Nanobody substitutions against the iron donor protein CyaY

A loop proline stands out on the target, the iron donor protein CyaY from an Acidobacteriota bacterium: two aromatic rings of the starting nanobody rest on it, and an arginine hydrogen-bonds to its backbone. Nearby strands offer both acidic and hydrophobic side chains. All structures and binding outcomes here are computational estimates, and none has been measured.

Target sequence: MDISEFQQRASDLFEQLQDGLDRYQDDLDYEFGHAKLVIHALTKPDVYVVNTQQAAFQMWMAGQAKAWHFDWDEQREDWYDAKNKIGIHEALSTCLSQLCGKAITL

Starting nanobody: QVQLVESGGGLVQAGGSLRLSCAASGALSRFHYMTWFRQAPGKEREFVAAVVLELNKTTYLPSVKGRFTISRDNAKNTVYLQMSSLKPEDTAVYYCGGRLDAIRSGDYQRFYWGQGTQVTVSS

The predicted pose of the binder on its target:
């Protein structure tokens, strides 16, 4: 993966996540800028952050004292964390569902 | 240094009204959103209301929706909680809270709390 491909796939992911978050406006809010997506669960003081790590060609996710590092998986066609064995959509959906106390599917 | 100071709490009869104020030590435009939480004796802190400041988007705890209104006065750097049709179960310490604009400030982890103001609703 080169820098141009990385940037396009990262941009695609940020769009997908924002489109998903827009379906849950009563529960969640977000800020996006400079390749960083900050997600607020309004009903709790906690946040989740998704950002690029371009030097590693990774997407990073952090919140509740935990972090995930996702590589683009060509076979899955998804951003995947091999250490935690989870894709970013499922990881973020699970974490936000726990935070909001209701089903959030991104 | 960000500071939030609540005021306006007190004793009120059931069915009555009360307005809480939360004064910020700086411009409200530094904040992304402001909240009110409450804590009754022996219970965990509970979300009450929030406003996302640029969008003026509000969210409420279902049990207070239609009775409580969150608002602000940017000139006074103050957020309000207008409470009406108060019930004994609304008795709690009310806390103002907020989070700075994460992109402009670079601070996306810190949540700021006020000291709390007591609201007591008698039957």
């Amino acid at each position: 993966m080169d820098i141009s491909e990385f940037q396009q796939r990262a941009s695609d992911l940020f769009e997908q996540l924002q489109d998903g978050l827009d379906r849950y406006q009563d529960d969640l809010d977000y800020e996006f800028g400079h390749a960083k997506l900050v997600i607020h669960a309004l009903t709790k003081p906690d946040v989740y952050v998704v950002n690029t790590q371009q030097a590693a060609f990774q997407m990073w996710m952090a919140g509740q004292a935990k972090a995930w590092h996702f590589d683009w998986d060509e076979q899955r066609e998804d951003w995947y964390d091999a250490k935690n064995k989870i894709g970013i959509h499922e990881a973020l959906s699970t974490c936000l569902s726990q935070l909001c106390g209701k089903a959030i599917t991104l | 240094q960000v500071q939030l100071v609540e005021s306006g709490g007190g004793l009120v009869q059931a069915g009555g009204s009360l307005r809480l104020s939360c004064a910020a030590s700086g411009a409200l435009s530094r904040f992304h959103y402001m909240t009110w939480f409450r804590q009754a004796p022996g219970k965990e802190r509970e979300f009450v209301a929030a406003v996302v400041l640029e969008l003026n988007k509000t969210t409420y705890l279902p049990s207070v929706k239609g009775r409580f209104t969150i608002s602000r006065d940017n000139a006074k750097n103050t957020v309000y909680l207008q409470m009406s049709s108060l019930k004994p179960e609304d008795t709690a310490v009310y806390y103002c809270g907020g989070r700075l604009d994460a992109i402009r400030s670079g601070d996306y982890q810190r949540f700021y709390w006020g000291q709390g103001t007591q609201v007591t609703v008698s039957s």

Numbering runs sequentially along each chain, not by an antibody scheme. Substitutions are always in the binder, and each variant is compared with the parent sequence, the best design up to that point.

Arg99Tyr/Leu100Arg changes two neighbours in CDR3. Arg99 hydrogen-bonds to the backbone of target Pro45 and lies against target Val47, while Leu100 only grazes target Glu31. Predicted binding against the parent sequence: far worse. The variant has no reliable pose. Loss of the arginine's contacts may be responsible, but the effect of a new charge at position 100 cannot be separated from it.

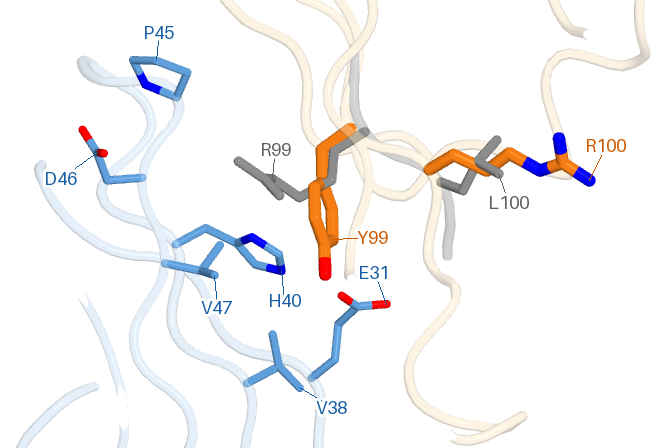
Arg99Tyr/Leu100Arg laid onto the parent pose, with old side chains gray, new ones orange, and target residues including Glu31, Pro45 and Val47 blue. These views use one predicted model apiece and draw its polar contacts as dashes; only those that persist from model to model count as bonds in the text.

Arg30Asp/His32Tyr alters CDR1. Arg30 has no lasting contact with the target, whereas His32 hydrogen-bonds to target Asp29 and rests against it and Glu31. For binding to the target, the pair is predicted to be harmful. Tyr32 keeps those contacts, reaches target His40 and bonds to the backbone of target Tyr30, and binder Lys57 gains a salt bridge to target Asp29. These gains do not explain the decline. Replacing a positive charge with a negative one near an acidic surface may contribute.

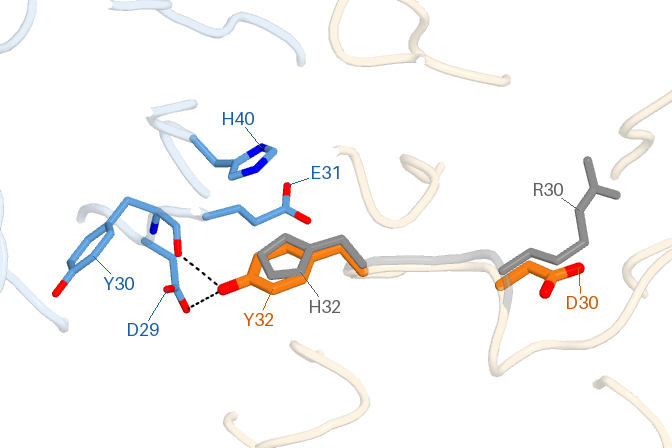
Arg30Asp/His32Tyr with target Asp29, Tyr30, Glu31 and His40.

Asp101Thr/Ala102Ser acts where CDR3 meets target Glu31. Asp101 sits close to that like charge, and Ala102 bonds to the glutamate through its backbone while touching target Val38. If this change goes ahead, the parent sequence is expected to remain the better binder by far. No dependable complex emerges. Any relief of charge repulsion is apparently outweighed, perhaps because the aspartate shapes the loop or a serine hydroxyl suits the valine poorly.

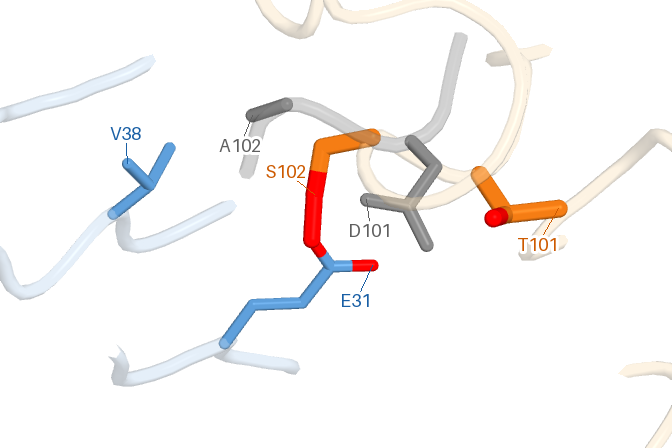
Asp101Thr/Ala102Ser with target Glu31 and Val38.

Arg99Asn/Ala102Pro replaces the arginine lying on target Pro45 and Val47 and the alanine lying on target Glu31 and Val38. With both applied, modelled binding is greatly reduced. The nanobody's placement becomes uncertain. Asparagine lacks arginine's reach, and proline restricts the backbone and has no amide hydrogen to donate, so either could disrupt CDR3.

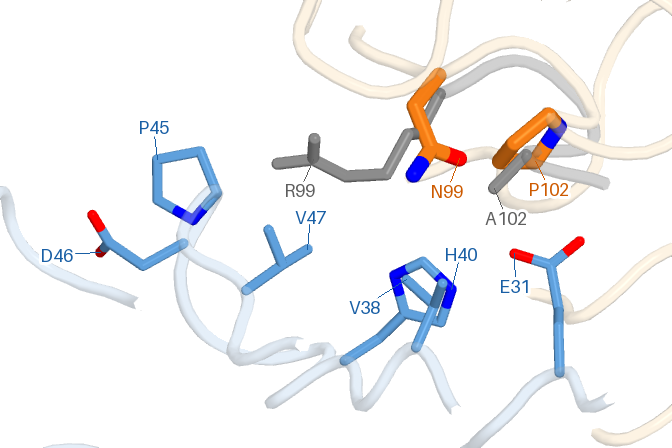
Arg99Asn/Ala102Pro laid onto the parent pose, with target Glu31, Val38, Pro45 and Val47.

Lys57Arg/Arg99Lys exchanges two basic residues. Lys57 in CDR2 bonds to the backbone of target Gln25, and Arg99 contacts target Pro45 and Val47. The variant is predicted to bind less strongly. Arg57 lies against Gln25 and forms a salt bridge with target Asp29, and binder Thr59 gains a bond to the backbone of target Asp26. Lys99 gives up both of the arginine's contacts and touches target His40 instead, suggesting that positive charge alone is insufficient there.

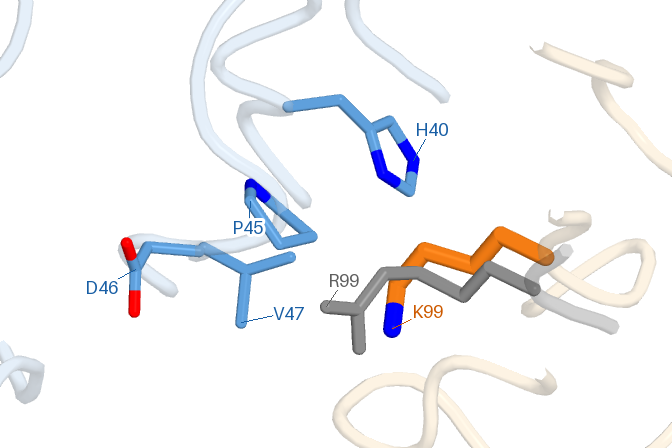
Arg99Lys with target His40, Pro45, Asp46 and Val47.

Leu100Gly/Tyr108Leu shrinks two CDR3 side chains. Leu100 skims target Glu31, and Tyr108 covers target Lys36, Val38 and Val49. Computed outcome: a binder likely much looser than the parent sequence. There is no trustworthy pose to inspect. Leucine may cover the patch less well than a broad ring, and glycine may make the loop too flexible.

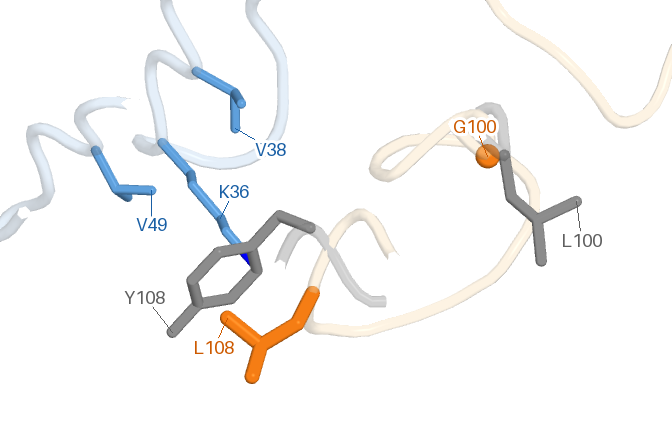
Leu100Gly/Tyr108Leu with target Lys36, Val38 and Val49.

His32Tyr/Val52Ile enlarges the histidine on target Asp29 and Glu31 and the CDR2 valine on target Leu42. Relative to the parent sequence, predicted binding is far worse. The model settles on no clear arrangement, so contacts offer no explanation. Tyr32 has now appeared in two losing variants, which makes it a suspect.

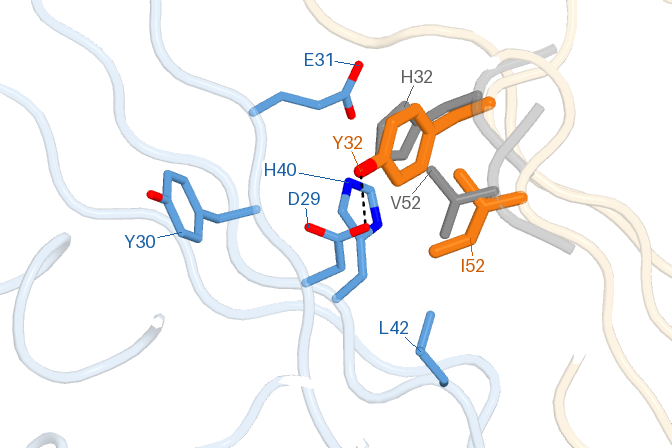
His32Tyr/Val52Ile with target Asp29, Glu31, His40 and Leu42.

His32Gln/Leu55Gly changes the same histidine, bonded to target Asp29, and a CDR2 leucine with no persistent target contact. The computed effect on binding is harmful. Gln32 keeps the hydrogen bond and still touches target Glu31, but no longer packs against Asp29, while binder Arg99 gains a bond to target His40. Losing the ring or loosening CDR2 with glycine could account for the cost.

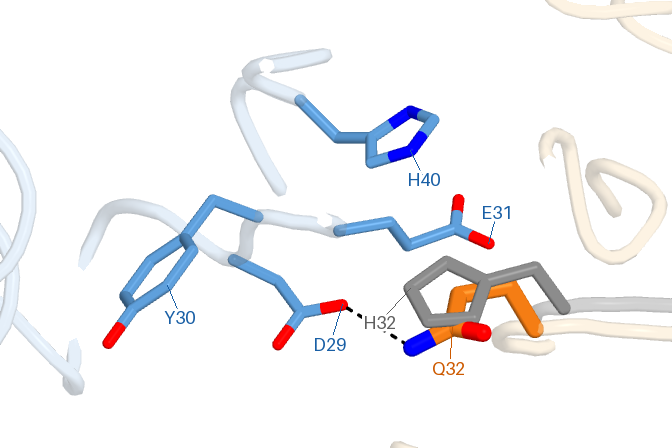
His32Gln with target Asp29, Tyr30, Glu31 and His40.

His32Ala/Arg99Trp removes the ring beside target Asp29 and Glu31 and replaces the arginine beside target Pro45 and Val47. If both are made, the parent sequence is predicted to be much the better binder. No credible docking results. Alanine cannot supply a side-chain hydrogen bond, and a rigid indole may not fit where the flexible arginine lies.

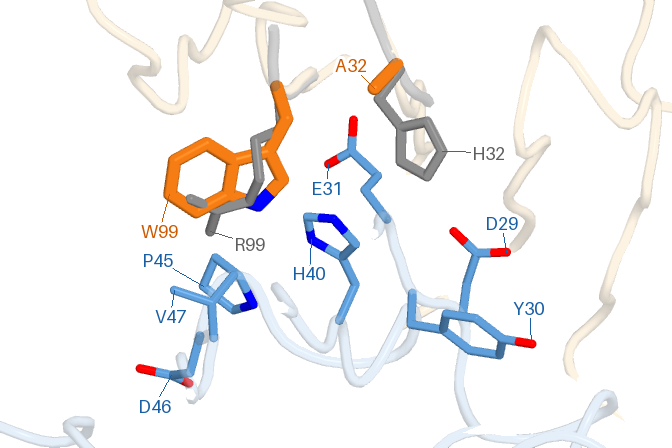
His32Ala/Arg99Trp laid onto the parent pose, with target Asp29, Glu31, Pro45 and Val47.

Ile103Gln/Gln109Leu swaps polar and hydrophobic character within CDR3. Ile103 rests on target Phe32 and Gly33, and Gln109 has no regular partner on the target. With the pair applied, predicted binding is enhanced. Gln103 brushes the target from Glu31 to His34, and Leu109 lightly touches target Val47 and Val49, although binder Tyr108 leaves Val49. Binder Phe37 gains contact with target Pro45, and binder Lys57 forms a salt bridge to target Asp29. The new side chains make such light contact that the benefit may come from a resettling of the interface. Both substitutions enter the parent sequence.

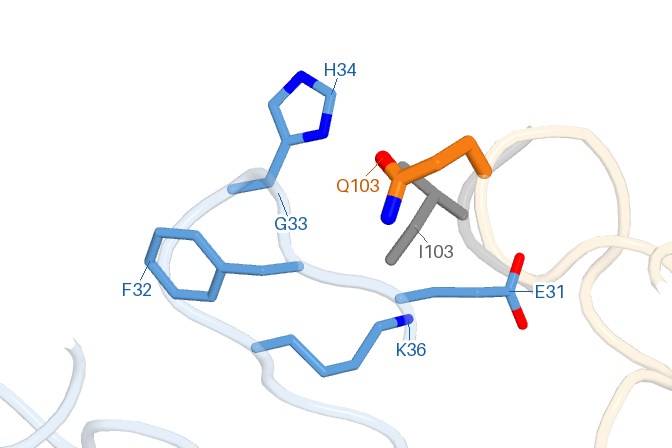
Ile103Gln with target Glu31, Phe32, Gly33, His34 and Lys36.

His32Tyr/Lys57Arg changes two partners of target Asp29. His32 hydrogen-bonds to it while touching target Glu31 and His40, and Lys57 pairs with its charge while bonding to the backbone of target Gln25. The variant is expected to bind far less strongly. Its pose is unresolved. Tyrosine at position 32 has now fared poorly with three different companions, which points to it without revealing a mechanism.

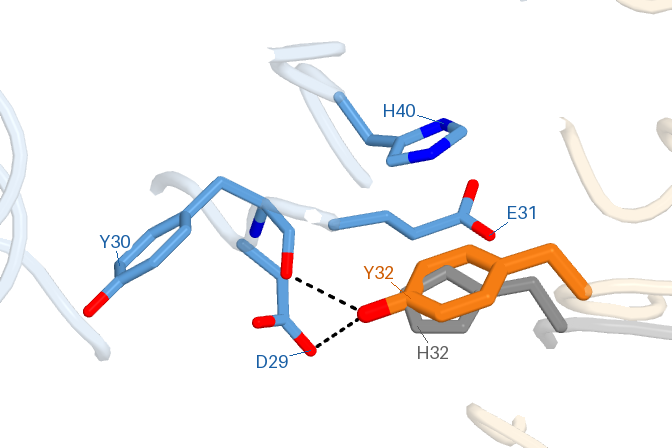
His32Tyr with target Asp29, Tyr30, Glu31 and His40.

Val52Ile/Lys57Arg makes two conservative changes in CDR2. Val52 now rests on target Asp29, and Lys57 links target Gln25 and Asp29. Computed outcome: a binder likely tighter than the parent sequence. Ile52 touches both Asp29 and target Leu42. Arg57 keeps the salt bridge, lies along Gln25 and bonds to the backbone of target Leu28. Binder Thr59 gains a bond to the backbone of target Asp26, while binder Arg99 loses its bond to target Pro45. A closer fit of CDR2 plausibly explains the gain. Both substitutions are carried forward, although each has appeared in a losing pair before.

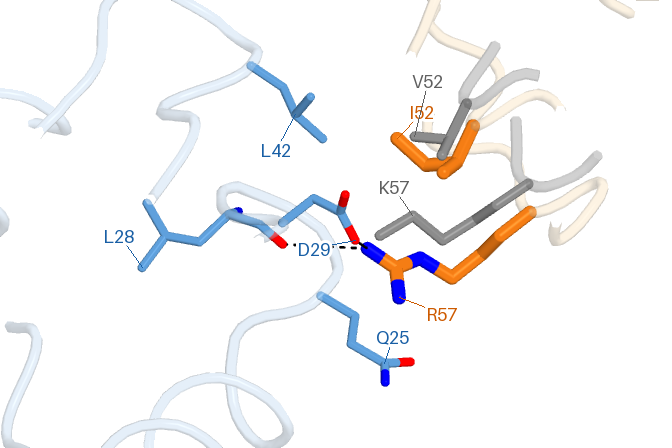
Val52Ile/Lys57Arg with target Gln25, Leu28, Asp29 and Leu42.

Leu55Ala/Ala102Pro trims a leucine that just reaches target Asp29 and replaces the alanine whose backbone bonds to target Glu31. Predicted binding against the parent sequence: far worse. As with the earlier Pro102 variant, no convincing complex forms. Loss of the backbone hydrogen-bond donor is a likely common cause, though the proline is never tested alone.

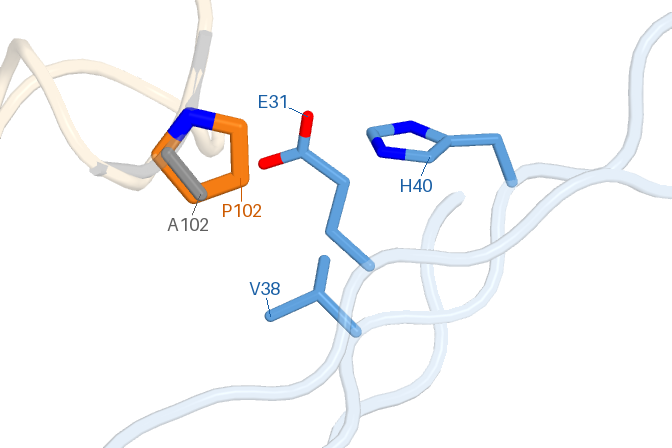
Ala102Pro with target Glu31, Val38 and His40.

Tyr33Met/Arg99Tyr alters two residues that touch target His40. Tyr33 also lies on target Leu42, and Arg99 on target Val47. For binding, the combination is predicted to be very harmful. New contacts cannot be assigned with confidence. Every replacement of Arg99 has accompanied a loss, which suggests that its long side chain matters, but removing the Tyr33 ring may also cost packing.

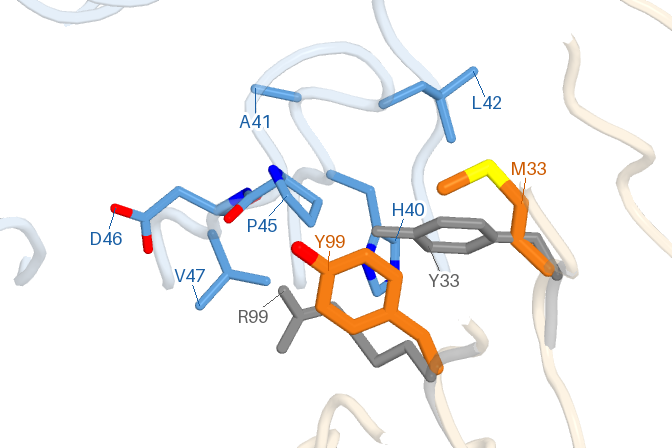
Tyr33Met/Arg99Tyr laid onto the parent pose, with target His40, Leu42, Pro45 and Val47.

Thr59Ser/Phe111Tyr removes a methyl group and adds a hydroxyl. Thr59 sits against target Asp26 and bonds to both its backbone and its side chain, and Phe111 rests on target Pro45. If these go ahead, the parent sequence is expected to bind far better than the variant. Ser59 keeps only the backbone bond, Tyr111 stays on Pro45, and binder Arg99 regains its bond to that proline. A weaker hold on Asp26 or a poorly accommodated hydroxyl may contribute, but the contacts hardly explain so large a drop.

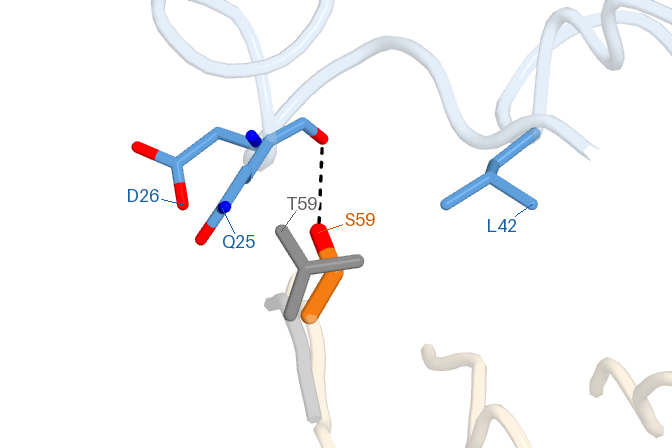
Thr59Ser with target Gln25, Asp26 and Leu42.

His32Trp/Leu55Lys changes two neighbours of target Asp29. His32 bonds to it and touches target Glu31 and His40, while Leu55 makes only glancing contact with the aspartate. With both applied, modelled binding is enhanced. Trp32 preserves the histidine's contacts with a larger ring, and Lys55 lies against Asp29 and forms a salt bridge with it. The new charge pair is the most visible explanation, though the indole may share the credit. Both join the parent sequence.

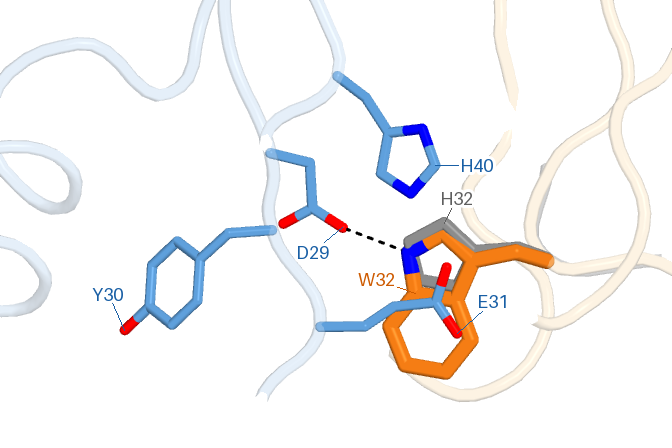
His32Trp with target Asp29, Tyr30, Glu31 and His40.

Trp32His/Ile52Tyr restores the histidine and puts a ring into CDR2. Trp32 contacts target Asp29, Glu31 and His40, and Ile52 rests on Asp29. The variant is predicted to bind much less strongly. His32 keeps the first two contacts but not His40. Tyr52 touches Asp29, His40 and target Leu42 and hydrogen-bonds to His40, and binder Arg99 again bonds to target Pro45. However, binder Tyr33, Phe37 and Lys55 lose their packing against target Leu42, Pro45 and Asp29, respectively. The tyrosine may be making its own contacts by displacing others.

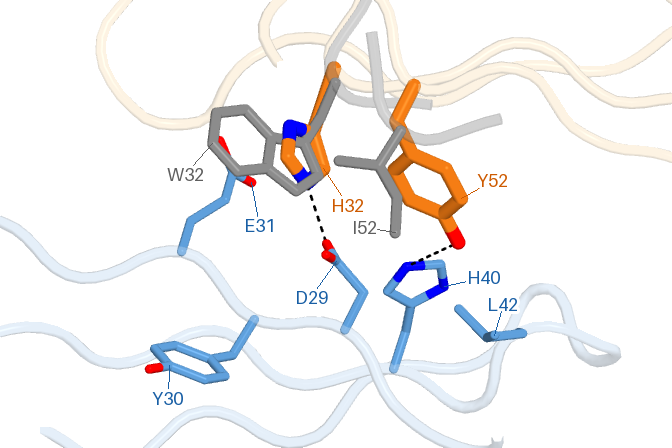
Trp32His/Ile52Tyr with target Asp29, Glu31, His40 and Leu42.

The best design overall carries His32Trp/Val52Ile/Leu55Lys/Lys57Arg/Ile103Gln/Gln109Leu. It is predicted to bind far better than the starting nanobody, and its interface is modelled with confidence.

Final sequence: QVQLVESGGGLVQAGGSLRLSCAASGALSRFWYMTWFRQAPGKEREFVAAVILEKNRTTYLPSVKGRFTISRDNAKNTVYLQMSSLKPEDTAVYYCGGRLDAQRSGDYLRFYWGQGTQVTVSS

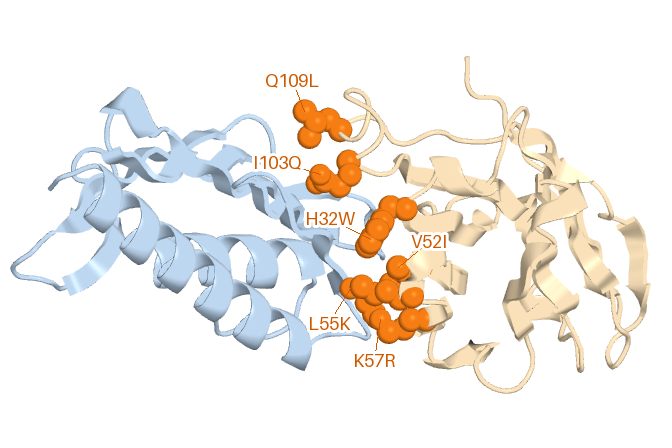
The whole final complex, with the target pale blue, the binder pale orange and the side chains that differ from the start as orange spheres.

The predictions favor a binder that surrounds target Asp29 with complementary groups: positive charges at binder positions 55 and 57, a hydrogen-bonding tryptophan at 32, and a medium-sized aliphatic side chain at 52. Binder Thr59 extends this edge to target Asp26. Because all substitutions come in pairs, these individual preferences are inferences.

Along the target stretch from His40 to Pro45, the models favor aromatic packing, supplied by binder Tyr33 and Phe111 and the framework residues Phe37, Phe47 and Trp113. In CDR3 they favor Arg99 against target His40 and Val47, Ala102 with its backbone free to bond to target Glu31, and Tyr108 on target Lys36 and Val38. A polar Gln103, which bonds to target His34 in the final model, is favored together with a hydrophobic Leu109.

On the binder, the predictions argue against replacing Arg99, placing proline at 102 or tyrosine at 32 or 52, and assuming that a small change is safe, even one that removes the like charge at 101. They favor added contacts that leave the surrounding packing largely intact, since an extra hydrogen bond alone is a poor guide to predicted binding.